Point mutations in a minibinder against the phosphocarrier protein HPr

The binder covered a surface of Actinomycetota HPr where two helices and their neighbouring loops presented a hydrophobic patch bordered by basic side chains. All structures and effects on binding described here came from prediction and were plausible estimates, not measurements.

Target sequence: MPERDVMLDNEVGLHARPAAVFSKAAARFESAVTVVKSDEEANAKSVLSVLKLDIRKGDSVTIRAEGSDEQEALSELVKVVEDL

Starting binder, 93 residues: SRAEVREIIAIVRRYGGDLIAEAAADGEEIPDQVEAFKEIIRDGAGNNAKVSAEIEALIAEHDKDFKNEKDPAKQLRMFKRLRRRALRILRMQ

Co-folded model of the target and the binder:
Amino acid sequence: MPERDVMLDNEVGLHARPAAVFSKAAARFESAVTVVKSDEEANAKSVLSVLKLDIRKGDSVTIRAEGSDEQEALSELVKVVEDL
Amino acid sequence: SRAEVREIIAIVRRYGGDLIAEAAADGEEIPDQVEAFKEIIRDGAGNNAKVSAEIEALIAEHDKDFKNEKDPAKQLRMFKRLRRRALRILRMQ
Repeated sequence: MPERDVMLDNEVGLHARPAAVFSKAAARFESAVTVVKSDEEANAKSVLSVLKLDIRKGDSVTIRAEGSDEQEALSELVKVVEDL
Repeated sequence: SRAEVREIIAIVRRYGGDLIAEAAADGEEIPDQVEAFKEIIRDGAGNNAKVSAEIEALIAEHDKDFKNEKDPAKQLRMFKRLRRRALRILRMQ
């Protein structure tokens, strides 16, 4: 199960609009995608679940993908986070 | 559950407010922030079929006028109305 650590260095982290953008991108893939902050996990395809993690500027999170398109999903979603 | 609904309302209220504040500061991004809010309230309706249908009807009503509106002040008023009405619907869960 591939995973990557990313740091959120944009001003608002993964709140509101960035969270919606990220979750919508995740929903395009067949793979199950999980965002992990510390010991808390969220289904990346659920905006509300991602918002509950309260990911802020300077936080590091792990993006984990599992499925038929897991490598593509992971690569694209890491890029989405880095381009925020 | 009742506790889950209250949590959903708090999240939608807080992040809907943040989106409106960002929209008020930067008029060029109002449509993008409205789109983000739609995703949040769709997710807030969850698997509740009645509430989901009411949220989609609200979005459709909003979109009829919003898609052609170019005045940022009017766009912002429409967004604020959308938030208020969506919260009312979600509270009925």

At the start, Ile8, Ile11, Tyr15 and Leu19 of binder helix 1 lay against the target, as did Ala36, Ile40 and Asp43 of helix 2. Binder Glu7 formed a salt bridge with target Lys52, and binder Glu29 and Asp32 paired with target Arg17. Each mutant was made from and compared with the template, the best design up to that point.

(1) G44I was predicted to be a greatly impaired binder. Gly44, on helix 2, had only grazed target Leu48, and the mutant could not be placed reliably on the target. The branched side chain probably needed more room than this close approach allowed.

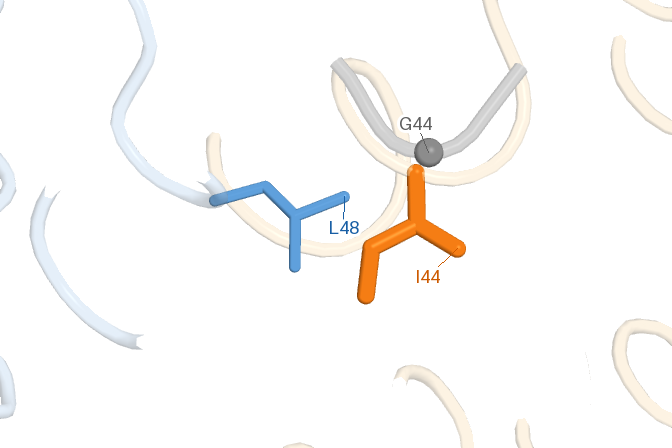
G44I beside target Leu48, with the old residue in gray, the new in orange and the target in blue. Each close-up shows one of several predicted models, with close polar atoms joined by dashes; the discussion ignores those that don't recur across predictions.

(2) The E39F change seemed to do little to predicted binding and was not kept. Glu39, on helix 2, had made marginal contact with target Val47, whereas phenylalanine lay across target Ala20, Ser23, Lys24 and Val47. The wider contact brought no evident benefit.

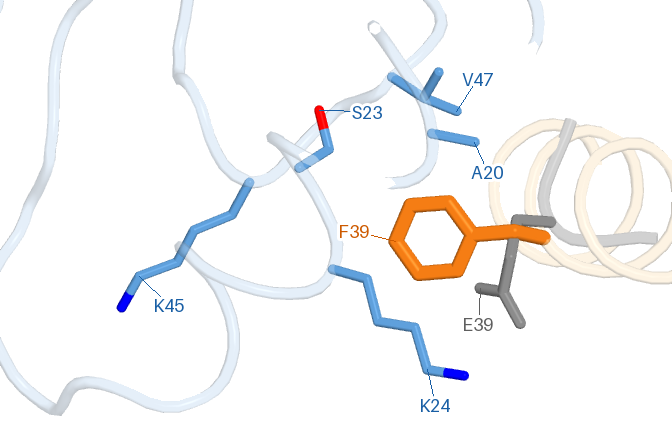
E39F with target Ala20, Ser23, Lys24, Lys45 and Val47.

(3) With I11E, predicted affinity fell below that of the template. Ile11, on helix 1, had rested on target Leu48, Leu51 and Lys52, and no dependable binding mode emerged with glutamate. Burying a carboxylate against leucines likely cost more than the nearby lysine could repay.

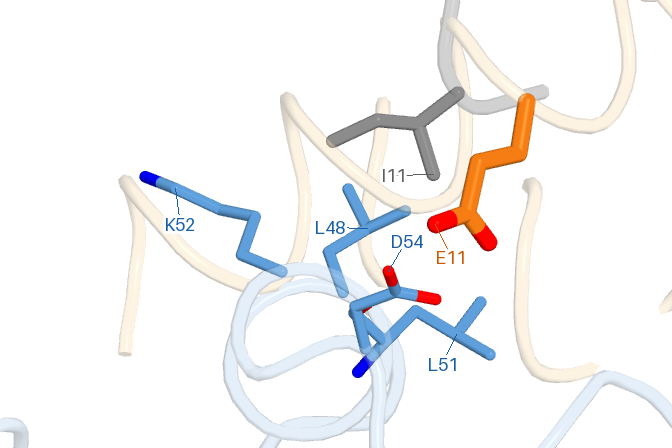
I11E laid onto the template's pose, with target Leu48, Leu51, Lys52 and Asp54.

(4) For D43F, the computed verdict was a severely impaired binder. Asp43, on helix 2, had hydrogen-bonded to target Ser46 and to the backbone of Val47 and Leu48, at the start of a target helix. Phenylalanine could not form these bonds, which may explain why the mutant found no convincing placement.

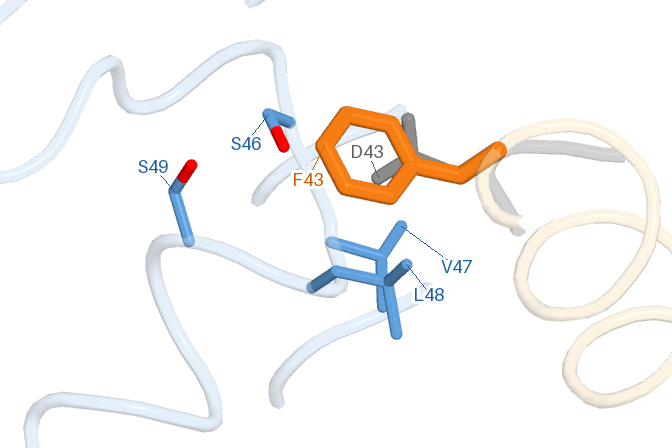
D43F laid onto the template's pose, with target Ser46, Val47, Leu48 and Ser49.

(5) The I11L change appeared to help predicted binding greatly, and this mutant became the template. Leucine retained contact with target Lys52 but not with Leu48 or Leu51. Binder Glu39 gained contact with target Lys24, while binder Ile8 and Tyr15 left target Leu48 and His15, respectively. These contacts did not explain the gain.

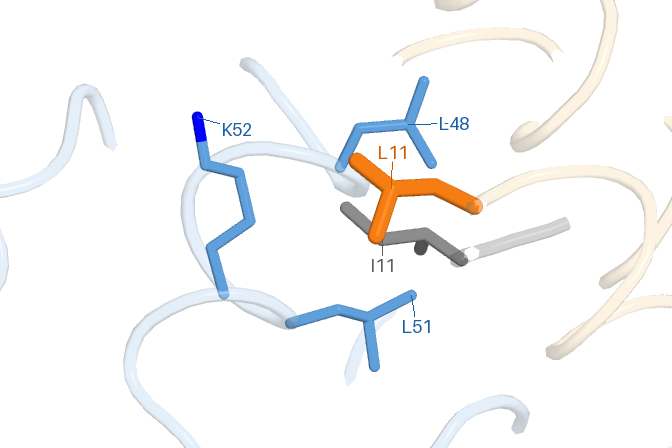
I11L with target Leu48, Leu51 and Lys52.

(6) E39Q diminished modelled affinity relative to the template. Like Glu39, glutamine lay against target Ala20 and Lys24, and it added a hydrogen bond to the Ala20 backbone. Losing the negative charge near Lys24, with no gain in hydrophobicity, may have outweighed that bond.

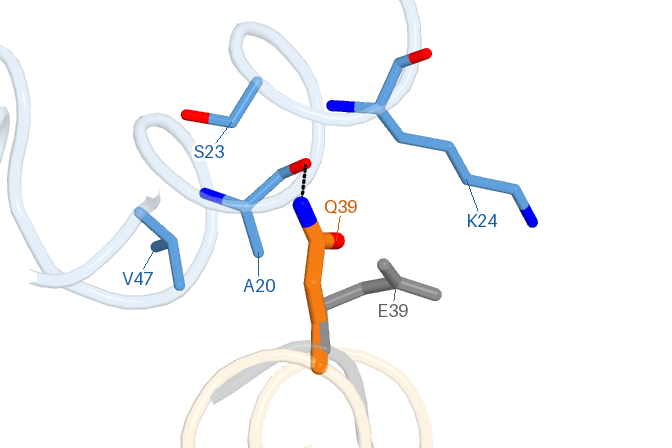
E39Q with target Ala20, Ser23, Lys24 and Val47.

(7) I40V yielded a much poorer predicted binder. Ile40, on helix 2, reached target Val47 and Leu51 in the template, but valine reached only Val47, and binder Glu39 also lost touch with target Lys24. Removing a single carbon apparently left the hydrophobic patch underfilled.

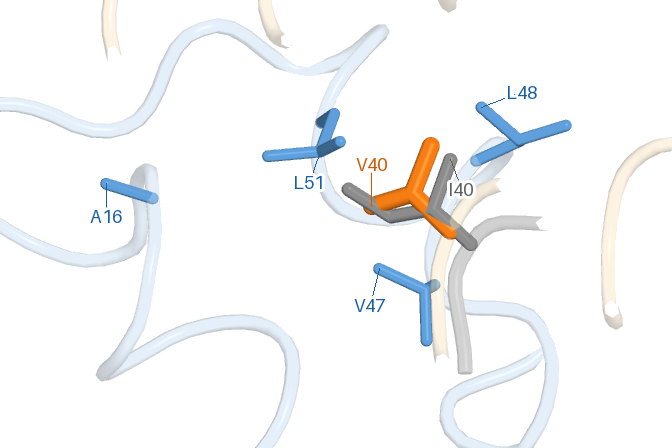
I40V with target Ala16, Val47, Leu48 and Leu51.

(8) The A36S change seemed to hurt computed binding badly. Ala36, on helix 2, had sat against target Arg17, and with serine the binder's position became uncertain. A hydroxyl may have been poorly accommodated in this snug contact, and serine's lower helix propensity could have added to the cost.

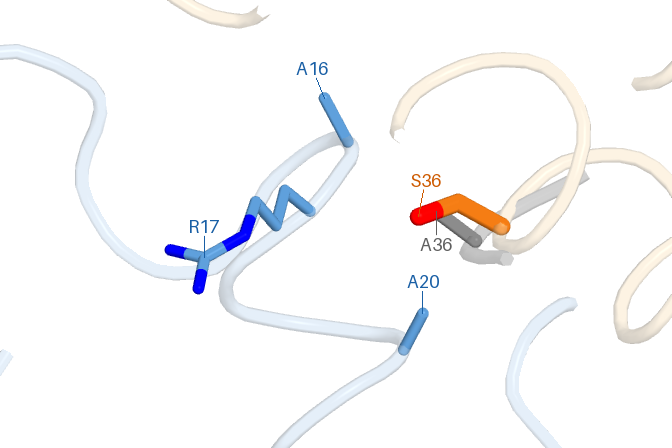
A36S with target Ala16, Arg17 and Ala20.

(9) With E39V, predicted affinity improved over the template, and the mutation was carried forward. Valine kept the contact with target Ala20 and exchanged Lys24 for Val47. Elsewhere, target His15 regained contact with binder Tyr15 and formed a hydrogen bond with binder Asp18. A compact nonpolar side chain plausibly suited the surface between Ala20 and Val47.

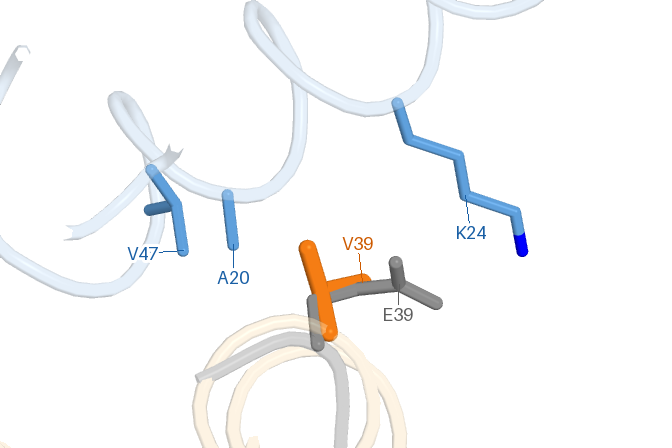
E39V with target Ala20, Lys24 and Val47.

(10) The prediction for V39F was a strongly impaired binder. The ring added target Ser23 and Lys24 to valine's contacts, but binder Asp18 lost its hydrogen bond to target His15, and binder Arg14 approached the like-charged target Arg56. Phenylalanine had only matched glutamate in an earlier template, so its bulk may have offset any hydrophobic benefit.

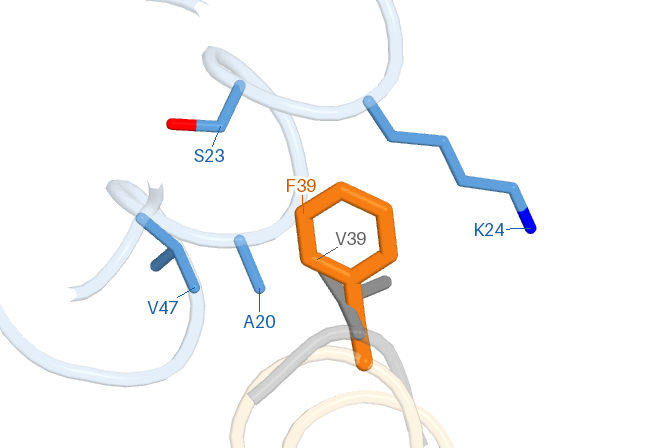
V39F with target Ala20, Ser23, Lys24 and Val47.

(11) The D43E change appeared very harmful to modelled binding. Glutamate preserved the hydrogen bonds to target Ser46 and the Val47 and Leu48 backbone. However, binder Tyr15 parted from target His15 and Ala16, and binder Asp32 lost its salt bridge to target Arg17. The longer side chain presumably kept its bonds by nudging the rest of the binder.

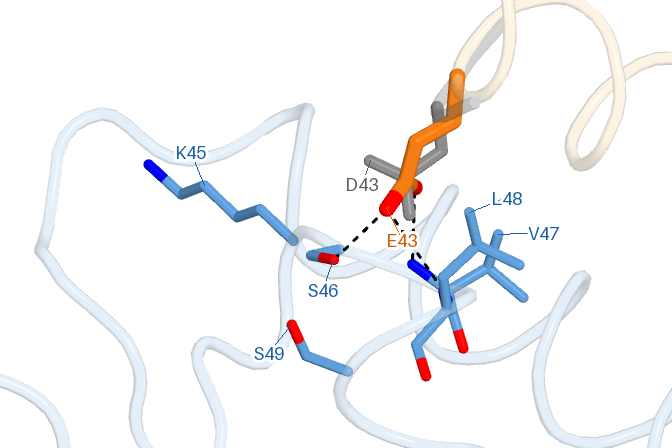
D43E with target Lys45, Ser46, Val47, Leu48 and Ser49.

(12) Y15H raised predicted affinity above that of the template and was adopted. On helix 1, tyrosine had touched target His15, Ala16 and Leu51, whereas the new histidine touched only Leu51. The hydrogen bond from binder Asp18 to target His15 also disappeared. A smaller polar ring may have fitted more easily, though the contacts alone did not account for the improvement.

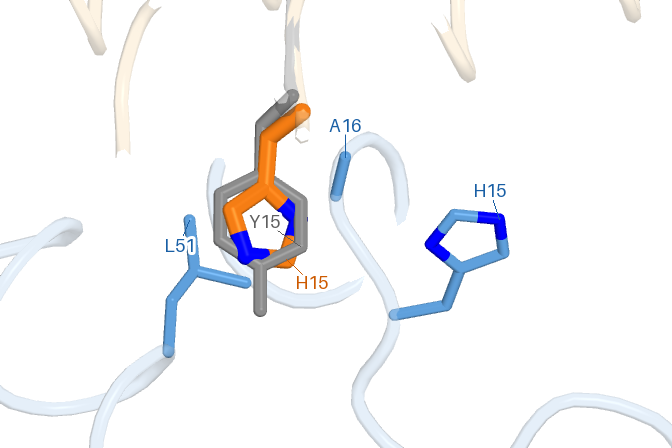
Binder mutation Y15H with target His15, Ala16 and Leu51.

(13) D43E, repeated on the new template, was again predicted to impair the binder. Its hydrogen bonds persisted, but binder Ile8 replaced Val12 against target Leu48, and binder Arg14 formed a salt bridge with target Asp54 while nearing target Arg56. In both backgrounds, extra length at position 43 seemed to disturb contacts on helix 1.

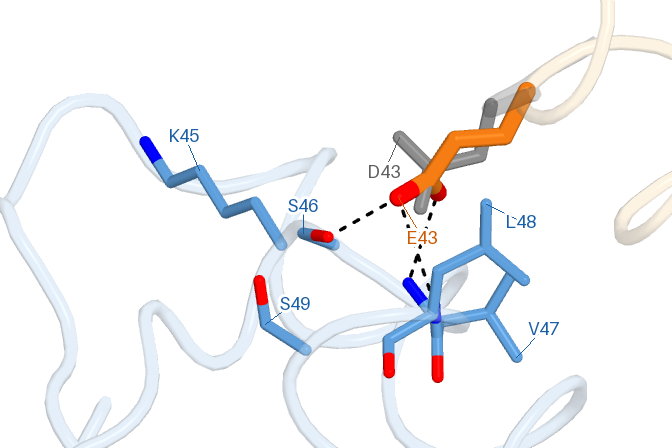
D43E with target Lys45, Ser46, Val47, Leu48 and Ser49.

(14) The binder's H15F change seemed to hurt predicted binding severely. Histidine had rested on target Leu51, but phenylalanine held no consistent contact and the binder shifted on the target. Since both histidine and tyrosine had stayed engaged, a polar group on the ring probably mattered.

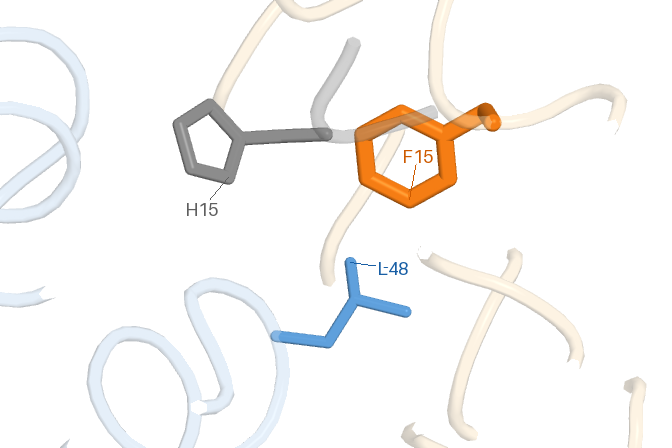
H15F with target Leu48, the template laid onto the mutant's pose.

(15) E7D roughly retained the template's computed affinity and was not adopted. Glu7, on helix 1, had lain against target Lys52 in a salt bridge, while the shorter aspartate made no lasting target contact. This ion pair apparently contributed little, as is common where water competes for the charges.

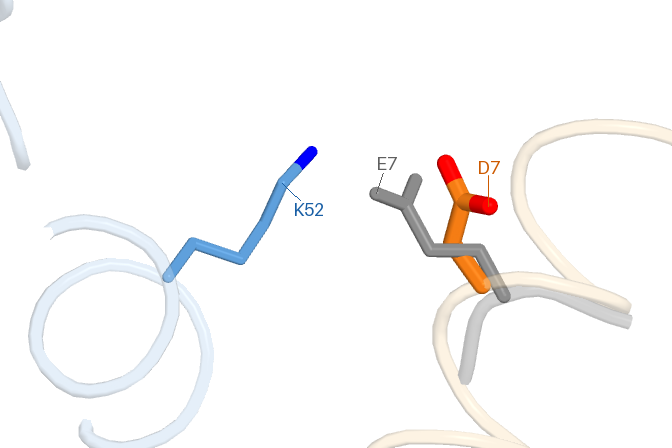
E7D with target Lys52.

(16) D32E was predicted to be an equivalent binder, and the template stood. Asp32, on helix 2, had formed a salt bridge with target Arg17, which glutamate merely brushed. Other acidic binder residues near that arginine may have made the bridge dispensable.

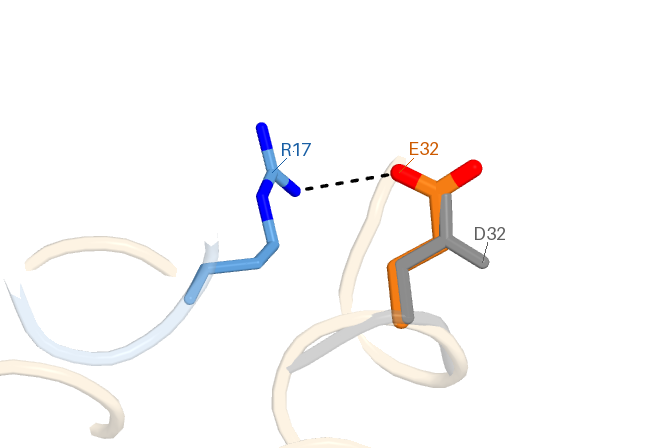
D32E with target Arg17.

(17) The D43V change appeared to weaken predicted binding sharply, and no reliable complex was obtained. Valine was close to aspartate in size, but its side chain could not hydrogen-bond to target Ser46 or the Val47 and Leu48 backbone. Together with the phenylalanine and glutamate mutants, this suggested a need for both short reach and hydrogen-bond acceptors.

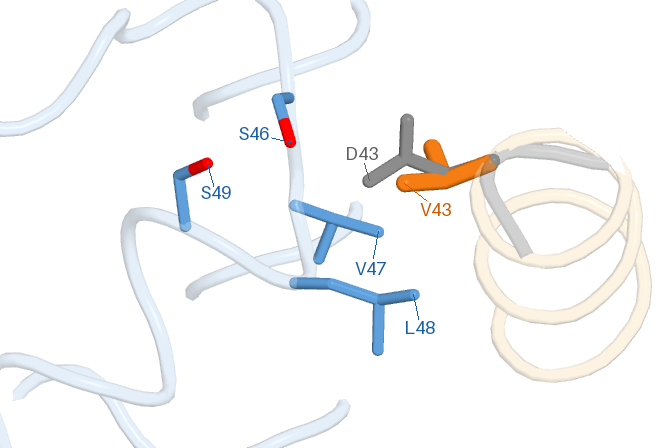
D43V laid onto the template's pose, with target Ser46, Val47, Leu48 and Ser49.

The best design of the series was I11L+Y15H+E39V. Its predicted binding was far better than that of the start, and its interface was modelled with confidence.

Final sequence: SRAEVREIIALVRRHGGDLIAEAAADGEEIPDQVEAFKVIIRDGAGNNAKVSAEIEALIAEHDKDFKNEKDPAKQLRMFKRLRRRALRILRMQ

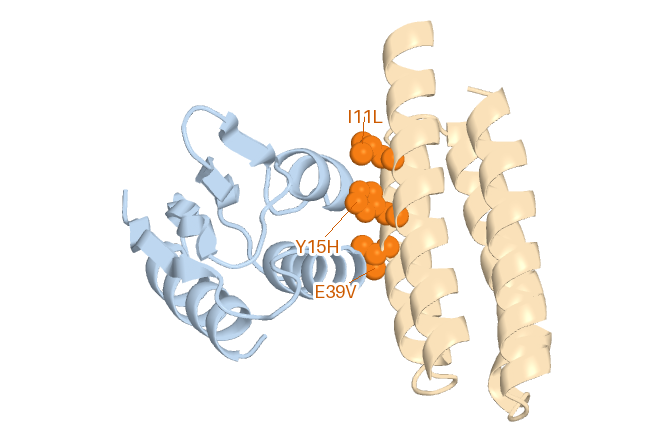
The final complex, with the target in pale blue, the binder in pale orange and the side chains that differ from the start as orange spheres.

Overall, the predictions favored a binder anchored by Asp43, whose short carboxylate met target Ser46 and the adjoining backbone. Over the hydrophobic patch they favored closely fitted aliphatic side chains: binder Leu11 against target Leu48 and Lys52, Val39 against target Ala20 and Val47, and Ile40 against target Val47 and Leu51. They also preferred the small Ala36 and Gly44 where helix 2 approached the target, and histidine at binder position 15 beside target Leu51. Acidic binder residues complemented the basic border, with Glu22, Glu29 and Asp32 at target Arg17 and Glu7 at target Lys52, although the bridges from positions 7 and 32 each appeared expendable. The predictions disfavored a longer or nonpolar residue at binder position 43, bulk at 44, a negative charge at 11, a hydroxyl at 36, a shorter side chain at 40, glutamine at 39, and phenylalanine in place of binder His15 or Val39.